# Substitutions at the interface of a nanobody and a Gp49 family protein

The starting design was a 113-residue nanobody (VHH), modelled with CDR1 and CDR2 against a helical face of a Gp49 family protein from Bilophila. All structures and binding outcomes described here were computed, and none was measured experimentally.

Target sequence: MSDLKTYIGVKRIQAEPQERNGKPGYRVIYGPDGYESWSPKDVFEAAYLPISRPDRLMVDDINDFINASDVHVEKRGEKSTLVEIEFPTGWKDYEVSSCVDPANYDEELGKQYALANIASRLWKTLGFVLQWADHGLKTT

Starting nanobody: EVQLVESGGGVVQPGGSLRLSCVASRITDPLFIAAWYRQTPGNQRDWLATIFFTGSTYYADSVKGRFTVSRDNAKNTVYLQMNSLRPEDTALYYCRDVQRDYWGQGTLVTVSS

Predicted starting complex, target first:
Amino acid sequence: MSDLKTYIGVKRIQAEPQERNGKPGYRVIYGPDGYESWSPKDVFEAAYLPISRPDRLMVDDINDFINASDVHVEKRGEKSTLVEIEFPTGWKDYEVSSCVDPANYDEELGKQYALANIASRLWKTLGFVLQWADHGLKTT
Amino acid sequence: EVQLVESGGGVVQPGGSLRLSCVASRITDPLFIAAWYRQTPGNQRDWLATIFFTGSTYYADSVKGRFTVSRDNAKNTVYLQMNSLRPEDTALYYCRDVQRDYWGQGTLVTVSS
């Protein structure tokens, strides 16, 4: 029987665009020892997103992540705005914003409040990922 | 807990300009929705403008075209640029964190000859 176990891990790396053999890609630098590799553009961009600072998330990082997502907005009933977002990972999230009086319905305003709630969840989620990527897991 | 501190109020002549600032401190989540209100004695606080961390802005009709709200996300600071000021704009101006319903202490703007 196989003893294989499934593991996941995250990495923070530095990279710069670099063409190699006529193909677009990235020069990738791992860790403090300076190990380098080259990655084709499609392979690299399926695994890594830029962050504006090496050690913390900024509001612009959240805005960039949302702007890279597919956002759909739909009125539900007389007074509710449903927002569906599909992130670059393929994961979906949903929010509904409602007004009390249908006469006050404003779809764009409702969209913005729903996106704000989604962004707040993203902040916590991506903050967790960055902490893991930057510091790893605690040992002993 | 978020703490909001407004500044930049003062005395200005009609037609003049002022820029108000609202600095948010003690933030655990910098993705706040900020709004500006004003209040005259004996009246409720009037909504003026809202700005989302995305940069989207919304204005009351009474100030549209004269006031501009903006933010500097790196500084957790929101601004209200007030142009073409009128005596009717004399009020105590407040910054609000809409989601948490926190208010600053206010900054006084007086427009008079």
């Amino acid at each position: 029987m196989s003893d294989l176990k499934t593991y996941i891990g995250v990495k923070r790396i530095q990279a710069e665009p670099q063409e190699r053999n006529g193909k677009p890609g990235y020069r990738v630098i791992y860790g403090p020892d300076g190990y380098e590799s080259w990655s084709p553009k499609d392979v690299f961009e399926a695994a890594y997103l830029p962050i504006s600072r090496p050690d913390r998330l900024m509001v612009d990082d959240i805005n960039d992540f949302i702007n890279a997502s597919d956002v759909h907005v739909e009125k539900r009933g007389e007074k509710s705005t449903l927002v569906e977002i599909e992130f670059p990972t393929g994961w979906k999230d949903y929010e509904v914003s409602s007004c009390v009086d249908p006469a006050n319905y404003d779809e764009e305003l409702g969209k913005q409040y729903a996106l704000a709630n989604i962004a707040s969840r993203l902040w916590k989620t991506l903050g967790f990922v960055l902490q893991w990527a930057d510091h790893g897991l605690k040992t002993t | 807990e978020v703490q909001l501190v407004e500044s930049g109020g003062g005395v200005v002549q009609p037609g003049g300009s002022l820029r108000l600032s609202c600095v948010a401190s003690r933030i655990t989540d910098p993705l706040f929705i900020a709004a500006w209100y004003r209040q005259t004695p004996g009246n409720q606080r009037d909504w003026l403008a809202t700005i989302f961390f995305t940069g989207s802005t919304y204005y009351a009709d009474s100030v549209k075209g004269r006031f501009t709200v903006s933010r500097d996300n790196a500084k957790n600071t929101v601004y209200l640029q007030m142009n073409s000021l009128r005596p009717e704009d004399t009020a105590l101006y407040y910054c609000r964190d809409v989601q948490r319903d926190y208010w600053g202490q206010g900054t006084l703007v007086t427009v008079s000859s």

Residues are numbered sequentially along each chain, not by an antibody scheme. Nanobody P30, L31 and F53 covered a hydrophobic patch formed by target V59, A116, A119 and W123, with framework N73 also against V59. Nanobody I33, F52, S56 and Y58 lay along the target stretch from L109 to A116. Hydrogen bonds joined nanobody D29, T54 and the F53 backbone to target S120, Q112 and N63, respectively. This design served as the first baseline, the best design so far against which a mutant was compared.

## 1. T28S, L31M and F53G

In CDR1, T28 grazed target W123 and L31 contacted V59, A119 and W123. In CDR2, F53 covered target V59, A116 and A119. Grafting the three substitutions onto the baseline greatly loosened its predicted grip. No reliable pose emerged. Removing the F53 ring was a plausible cause, although its effect was not isolated.

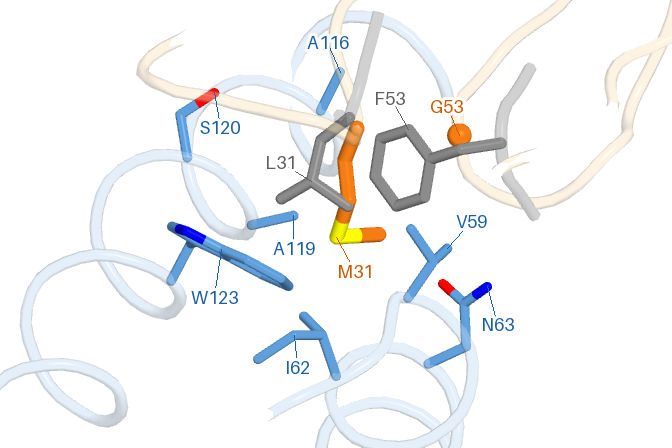
L31M and F53G near target V59, A119 and W123, with old side chains gray, new ones orange and target residues blue. Throughout, dashed lines are the polar contacts of just the one model drawn; a bond that most other predictions lack is treated as absent in the text.

## 2. T54Y

T54 in CDR2 hydrogen-bonded to target Q112. Per the model, T54Y severely impaired recognition of the target. The mutant could not be placed with confidence, suggesting that a bulky ring could not stand in for the short polar side chain.

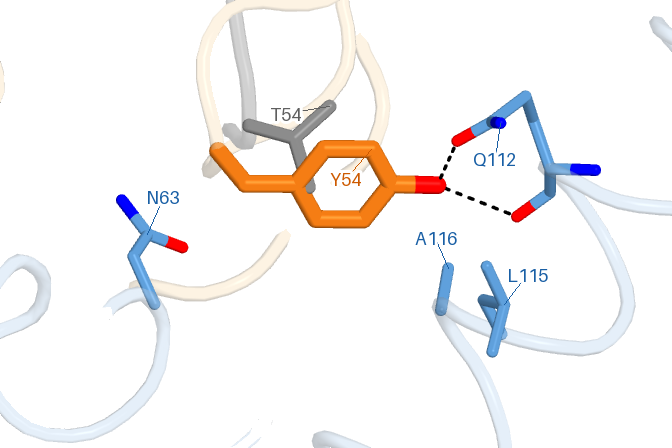
T54Y beside target N63, Q112 and L115.

## 3. L31Y, F53Y and Y58L

Nanobody L31 and F53 shared target V59 and A119, while Y58 in CDR2 rested on target L109 and Q112. When these substitutions were applied, contact was predicted to weaken sharply. The binding geometry was uncertain. Added hydroxyls may have suited the hydrophobic patch poorly, but losing the ring at 58 could also have mattered.

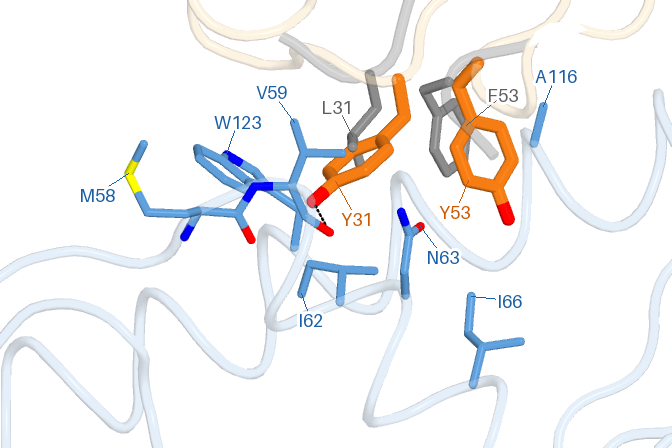
L31Y and F53Y near target V59, I66 and W123.

## 4. F52Y

F52 in CDR2 lay against target L109, Q112 and Y113. With F52Y in place, predicted binding rose markedly, and this mutant became the baseline.

Y52 kept target Q112 and Y113 but left L109. The larger change was in CDR1: L31 withdrew from the hydrophobic patch, F32 took over target V59 and A119, and the T28 backbone hydrogen-bonded to target W123. The gain may have come from this rearrangement more than from the hydroxyl itself.

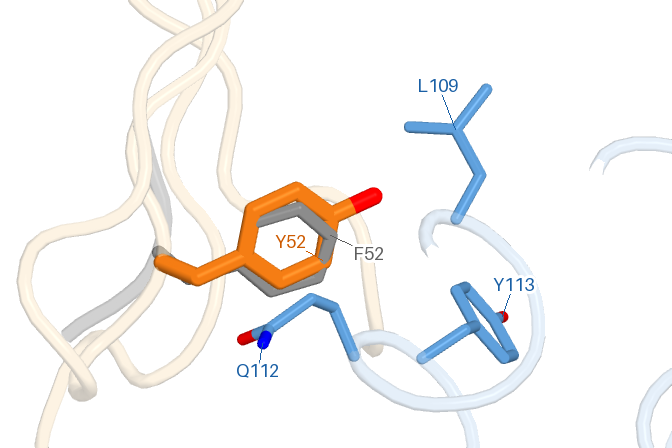
F52Y beside target L109, Q112 and Y113.

## 5. I33R, T54P and Y58K

I33 in CDR1 contacted target Y113 and A116, while nanobody T54 and Y58 met target Q112 and L109, respectively. Compared with the baseline, this mutant was predicted to have far lower affinity. It yielded no dependable pose. Charges on nonpolar surfaces and a proline unable to replace the threonine hydrogen bond were all possible liabilities.

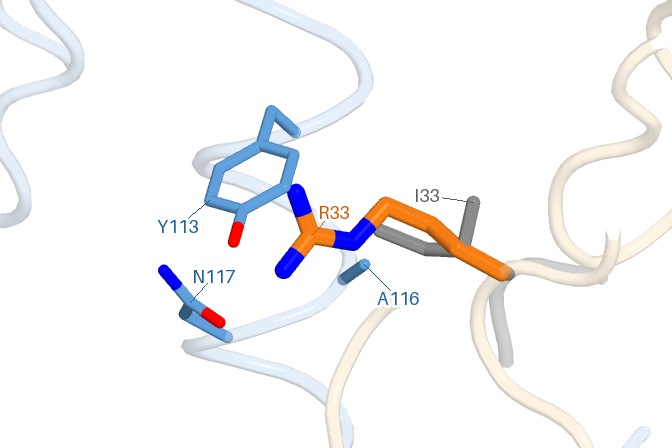
I33R near target Y113, A116 and N117, with the mutant laid onto the earlier design's pose.

## 6. P30G, Y58H and Q99P

Nanobody P30 touched target W123, and Y58 touched L109. Q99 in CDR3 hydrogen-bonded to target N117, S120 and the A116 backbone. Introducing these substitutions loosened the modelled grip considerably. H58 retained target L109, but G30 only brushed V59 and W123, and P99 scarcely reached Y113. Losing the glutamine's bonds without replacement contacts probably contributed.

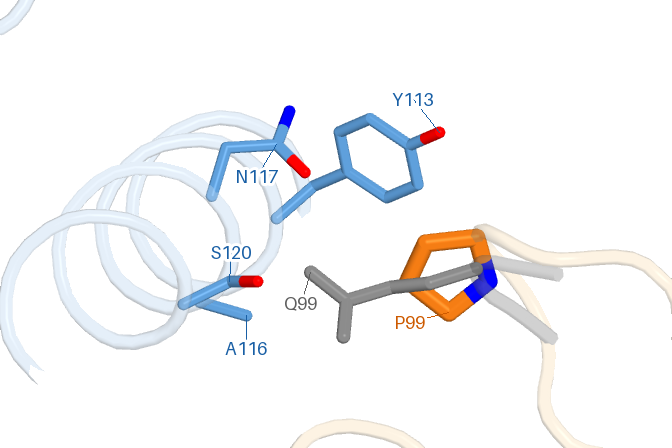
Q99P near target Y113, A116, N117 and S120.

## 7. F32N, Y52L and F53L

Nanobody F32 covered target V59, A119, S120 and W123, and Y52 met Q112 and Y113. Nanobody F53 spanned target V59, N63, I66, L115, A116 and A119. According to the model, replacing all three badly impaired recognition. No trustworthy pose remained, probably because three aromatic rings had been stripped from the interface together.

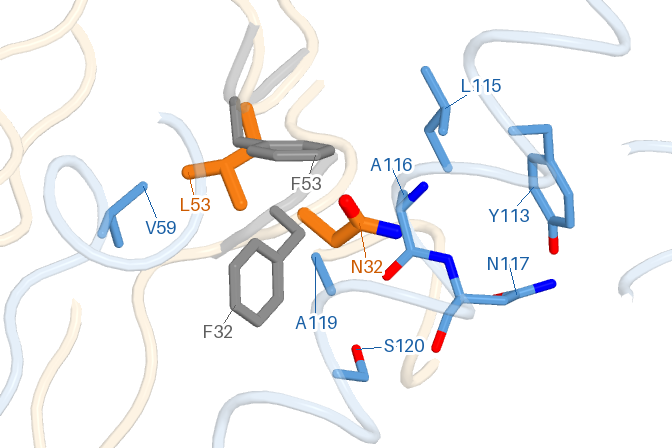
F32N and F53L near target V59, L115 and A119, with the mutant laid onto the earlier design's pose.

## 8. I27M

I27 in CDR1 made glancing contact with target R56 and W123. On applying I27M, binding was expected to persist essentially unchanged, and the substitution was not retained. M27 also reached target M58, but all its contacts stayed faint, consistent with a peripheral position.

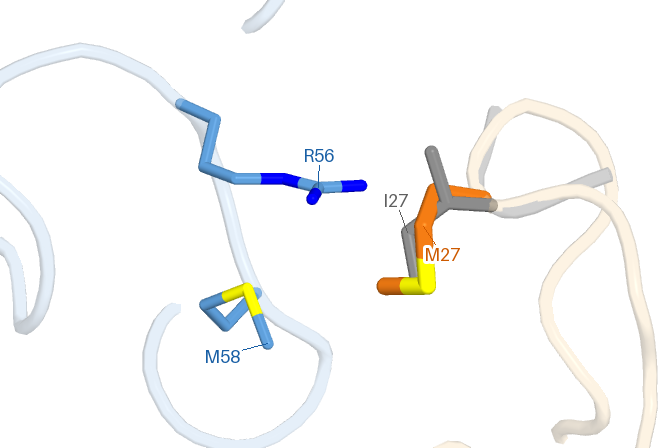
I27M beside target R56 and M58.

## 9. Q99M

Nanobody Q99 rested on target A116 and bonded to its backbone, N117 and S120. With Q99M in place, computed binding fell steeply. The nanobody adopted a different pose, with M99 against target Q112. In this baseline, the glutamine's hydrogen bonds apparently helped to fix the orientation.

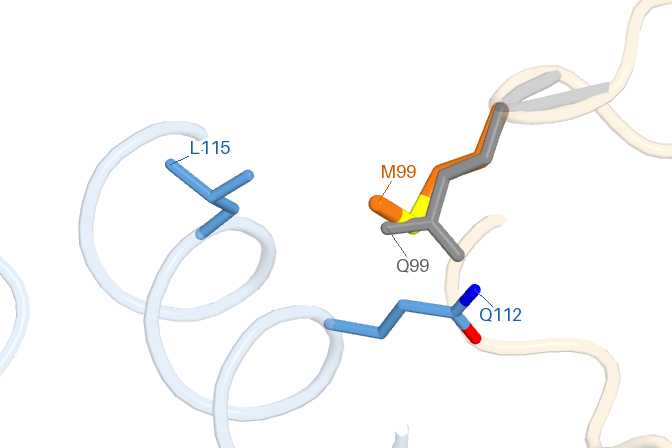
Q99M near target Q112 and L115, with the old binder laid onto the new pose.

## 10. Q99L

Leucine replaced the same glutamine, the partner of target A116, N117 and S120. Relative to the baseline, Q99L was predicted to reduce affinity greatly. L99 lay against target Y113 and A116, and nanobody F32 lost target V59. Nonpolar contact seemingly did not repay the lost hydrogen bonds in this background.

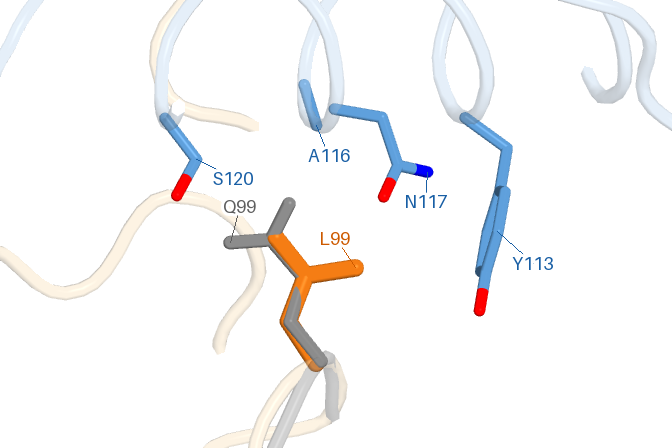
Q99L near target Y113, A116, N117 and S120.

## 11. I27V, F53I and S56L

Nanobody I27 skimmed target R56 and W123, F53 spanned the patch around V59 and A116, and S56 in CDR2 touched Q112. Grafting these substitutions onto the baseline left its predicted grip much looser.

V27 grazed target W123 and L56 added E108, but I53 reached only V59 and N63. Nanobody F32 lost target V59, T54 its close fit against Q112, and Q99 its bond to S120. The shorter, branched isoleucine probably underfilled the site of the ring.

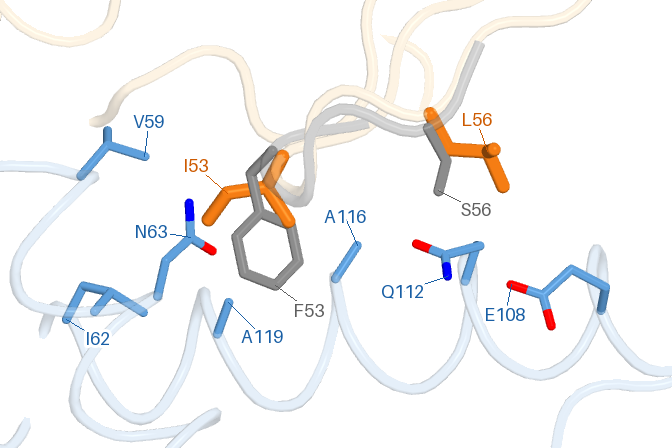
F53I and S56L near target V59, N63, E108 and Q112.

## 12. T28S, F32Y and S56G

The nanobody T28 backbone bonded to target W123, F32 occupied the hydrophobic patch, and S56 met Q112. Per the model, this mutant recognized the target far less well. S28 kept its bond, whereas G56 made no stable contact. Y32 hydrogen-bonded to the target A119 backbone but left V59 and W123, suggesting that its hydroxyl was accommodated at the expense of hydrophobic contact.

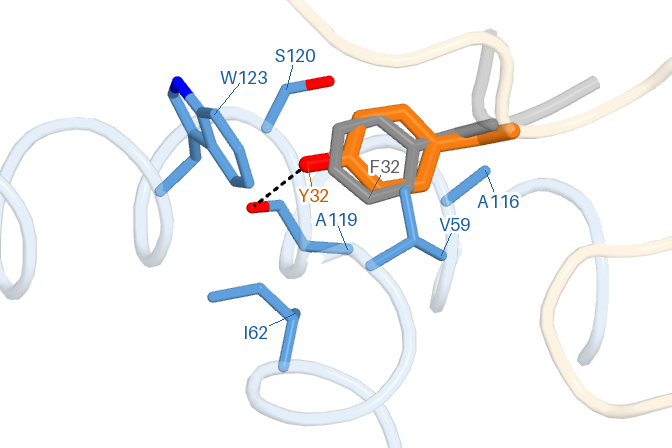
F32Y near target V59, A119, S120 and W123.

## 13. I33V, Y52F and Q99M

Nanobody I33 contacted target Y113 and A116, Y52 met Q112 and Y113, and Q99 bonded to A116, N117 and S120. When these substitutions were applied, contact was predicted to strengthen, and the mutant became the baseline.

V33 only brushed its former partners, F52 regained target L109, and M99 settled on A116 and N117. Because Q99M alone had been unfavorable, its effect evidently depended on position 33, position 52 or both. The smaller valine may have made room for methionine, although no mutant isolated that pairing.

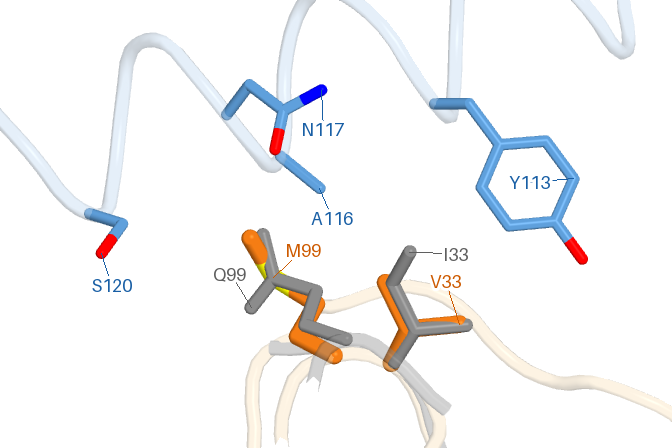
Q99M and I33V near target Y113, A116 and N117.

## 14. V33I, F52T and Y58F

Nanobody V33 lightly touched target Y113 and A116, F52 covered L109, Q112 and Y113, and Y58 met L109. With these substitutions in place, modelled binding fell.

I33 restored closer contact, and F58 reached target E108, L109 and Q112. T52 hydrogen-bonded to Q112 but left L109 and Y113. Nanobody F32 also lost target V59 and W123, and N73 its close fit against D60. Loss of the ring at 52 or crowding of M99 by I33 could have been responsible.

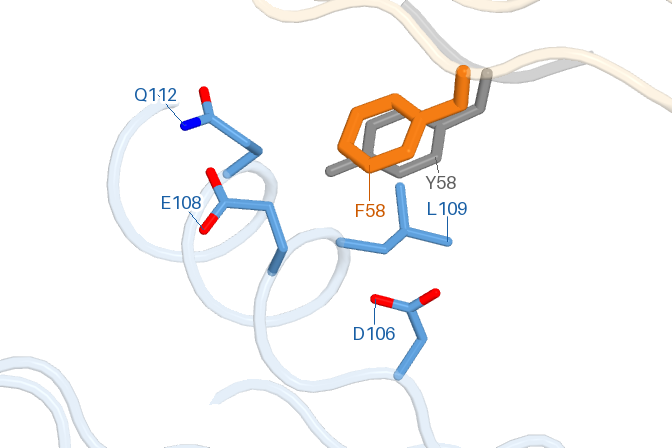
Y58F beside target E108, L109 and Q112.

## 15. F32L, F52G and F53L

These three nanobody phenylalanines together covered the target from V59 and W123 across to L109 and Y113. Compared with the baseline, their replacement was predicted to reduce affinity sharply.

L32 held only target A116 and S120, G52 hardly reached Q112, and L53 lost V59, I66, A116 and A119. New backbone bonds from nanobody L53 and T54 to target Q112, and contact between V98 and target Y113, apparently could not replace the aromatic surface.

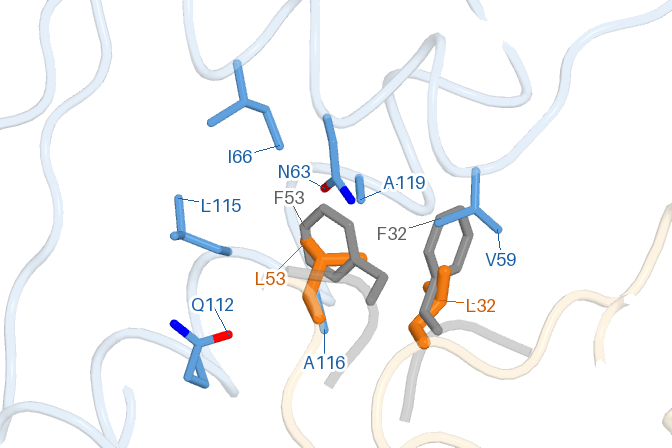
F53L and F32L near target V59, N63, L115 and A116.

## Final design and target preferences

Mutant 13 was the best design overall, with a confidently modelled interface and much stronger predicted binding than the start. Since position 52 had reverted, it differed only by I33V and Q99M.

Final nanobody: EVQLVESGGGVVQPGGSLRLSCVASRITDPLFVAAWYRQTPGNQRDWLATIFFTGSTYYADSVKGRFTVSRDNAKNTVYLQMNSLRPEDTALYYCRDVMRDYWGQGTLVTVSS

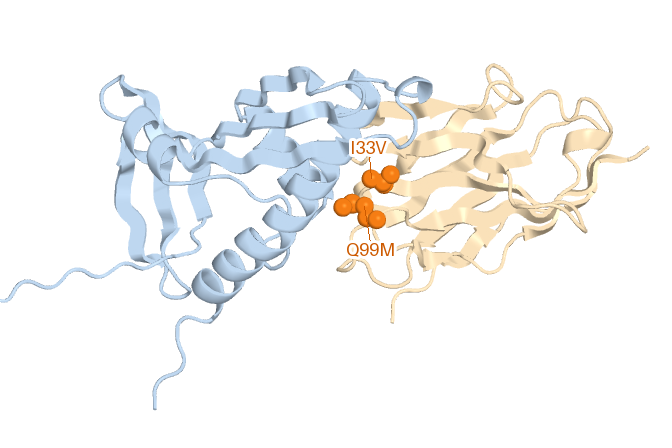
The final complex, with the target pale blue, the binder pale orange and side chains that differ from the start as orange spheres.

The predictions favored an aromatic core, with phenylalanines at nanobody positions 32 and 53 over the patch around target V59 and A119. Position 52 suited phenylalanine or tyrosine, depending on background, against target Q112 and Y113. Around this core, the best design kept small polar T54 and S56 bonded to target Q112, P30 against V59 and W123, Y58 on L109, and N73 bonded to D60. Nanobody position 99 favored glutamine alongside I33 and Y52, but accepted methionine alongside V33 and F52.

The predictions disfavored shrinking the core rings, adding hydroxyls at 32 or 53, placing tyrosine or proline at 54, and introducing positive charges at 33 or 58. Of these, only T54Y was tested alone, so the other cautions remain inferences from combined substitutions.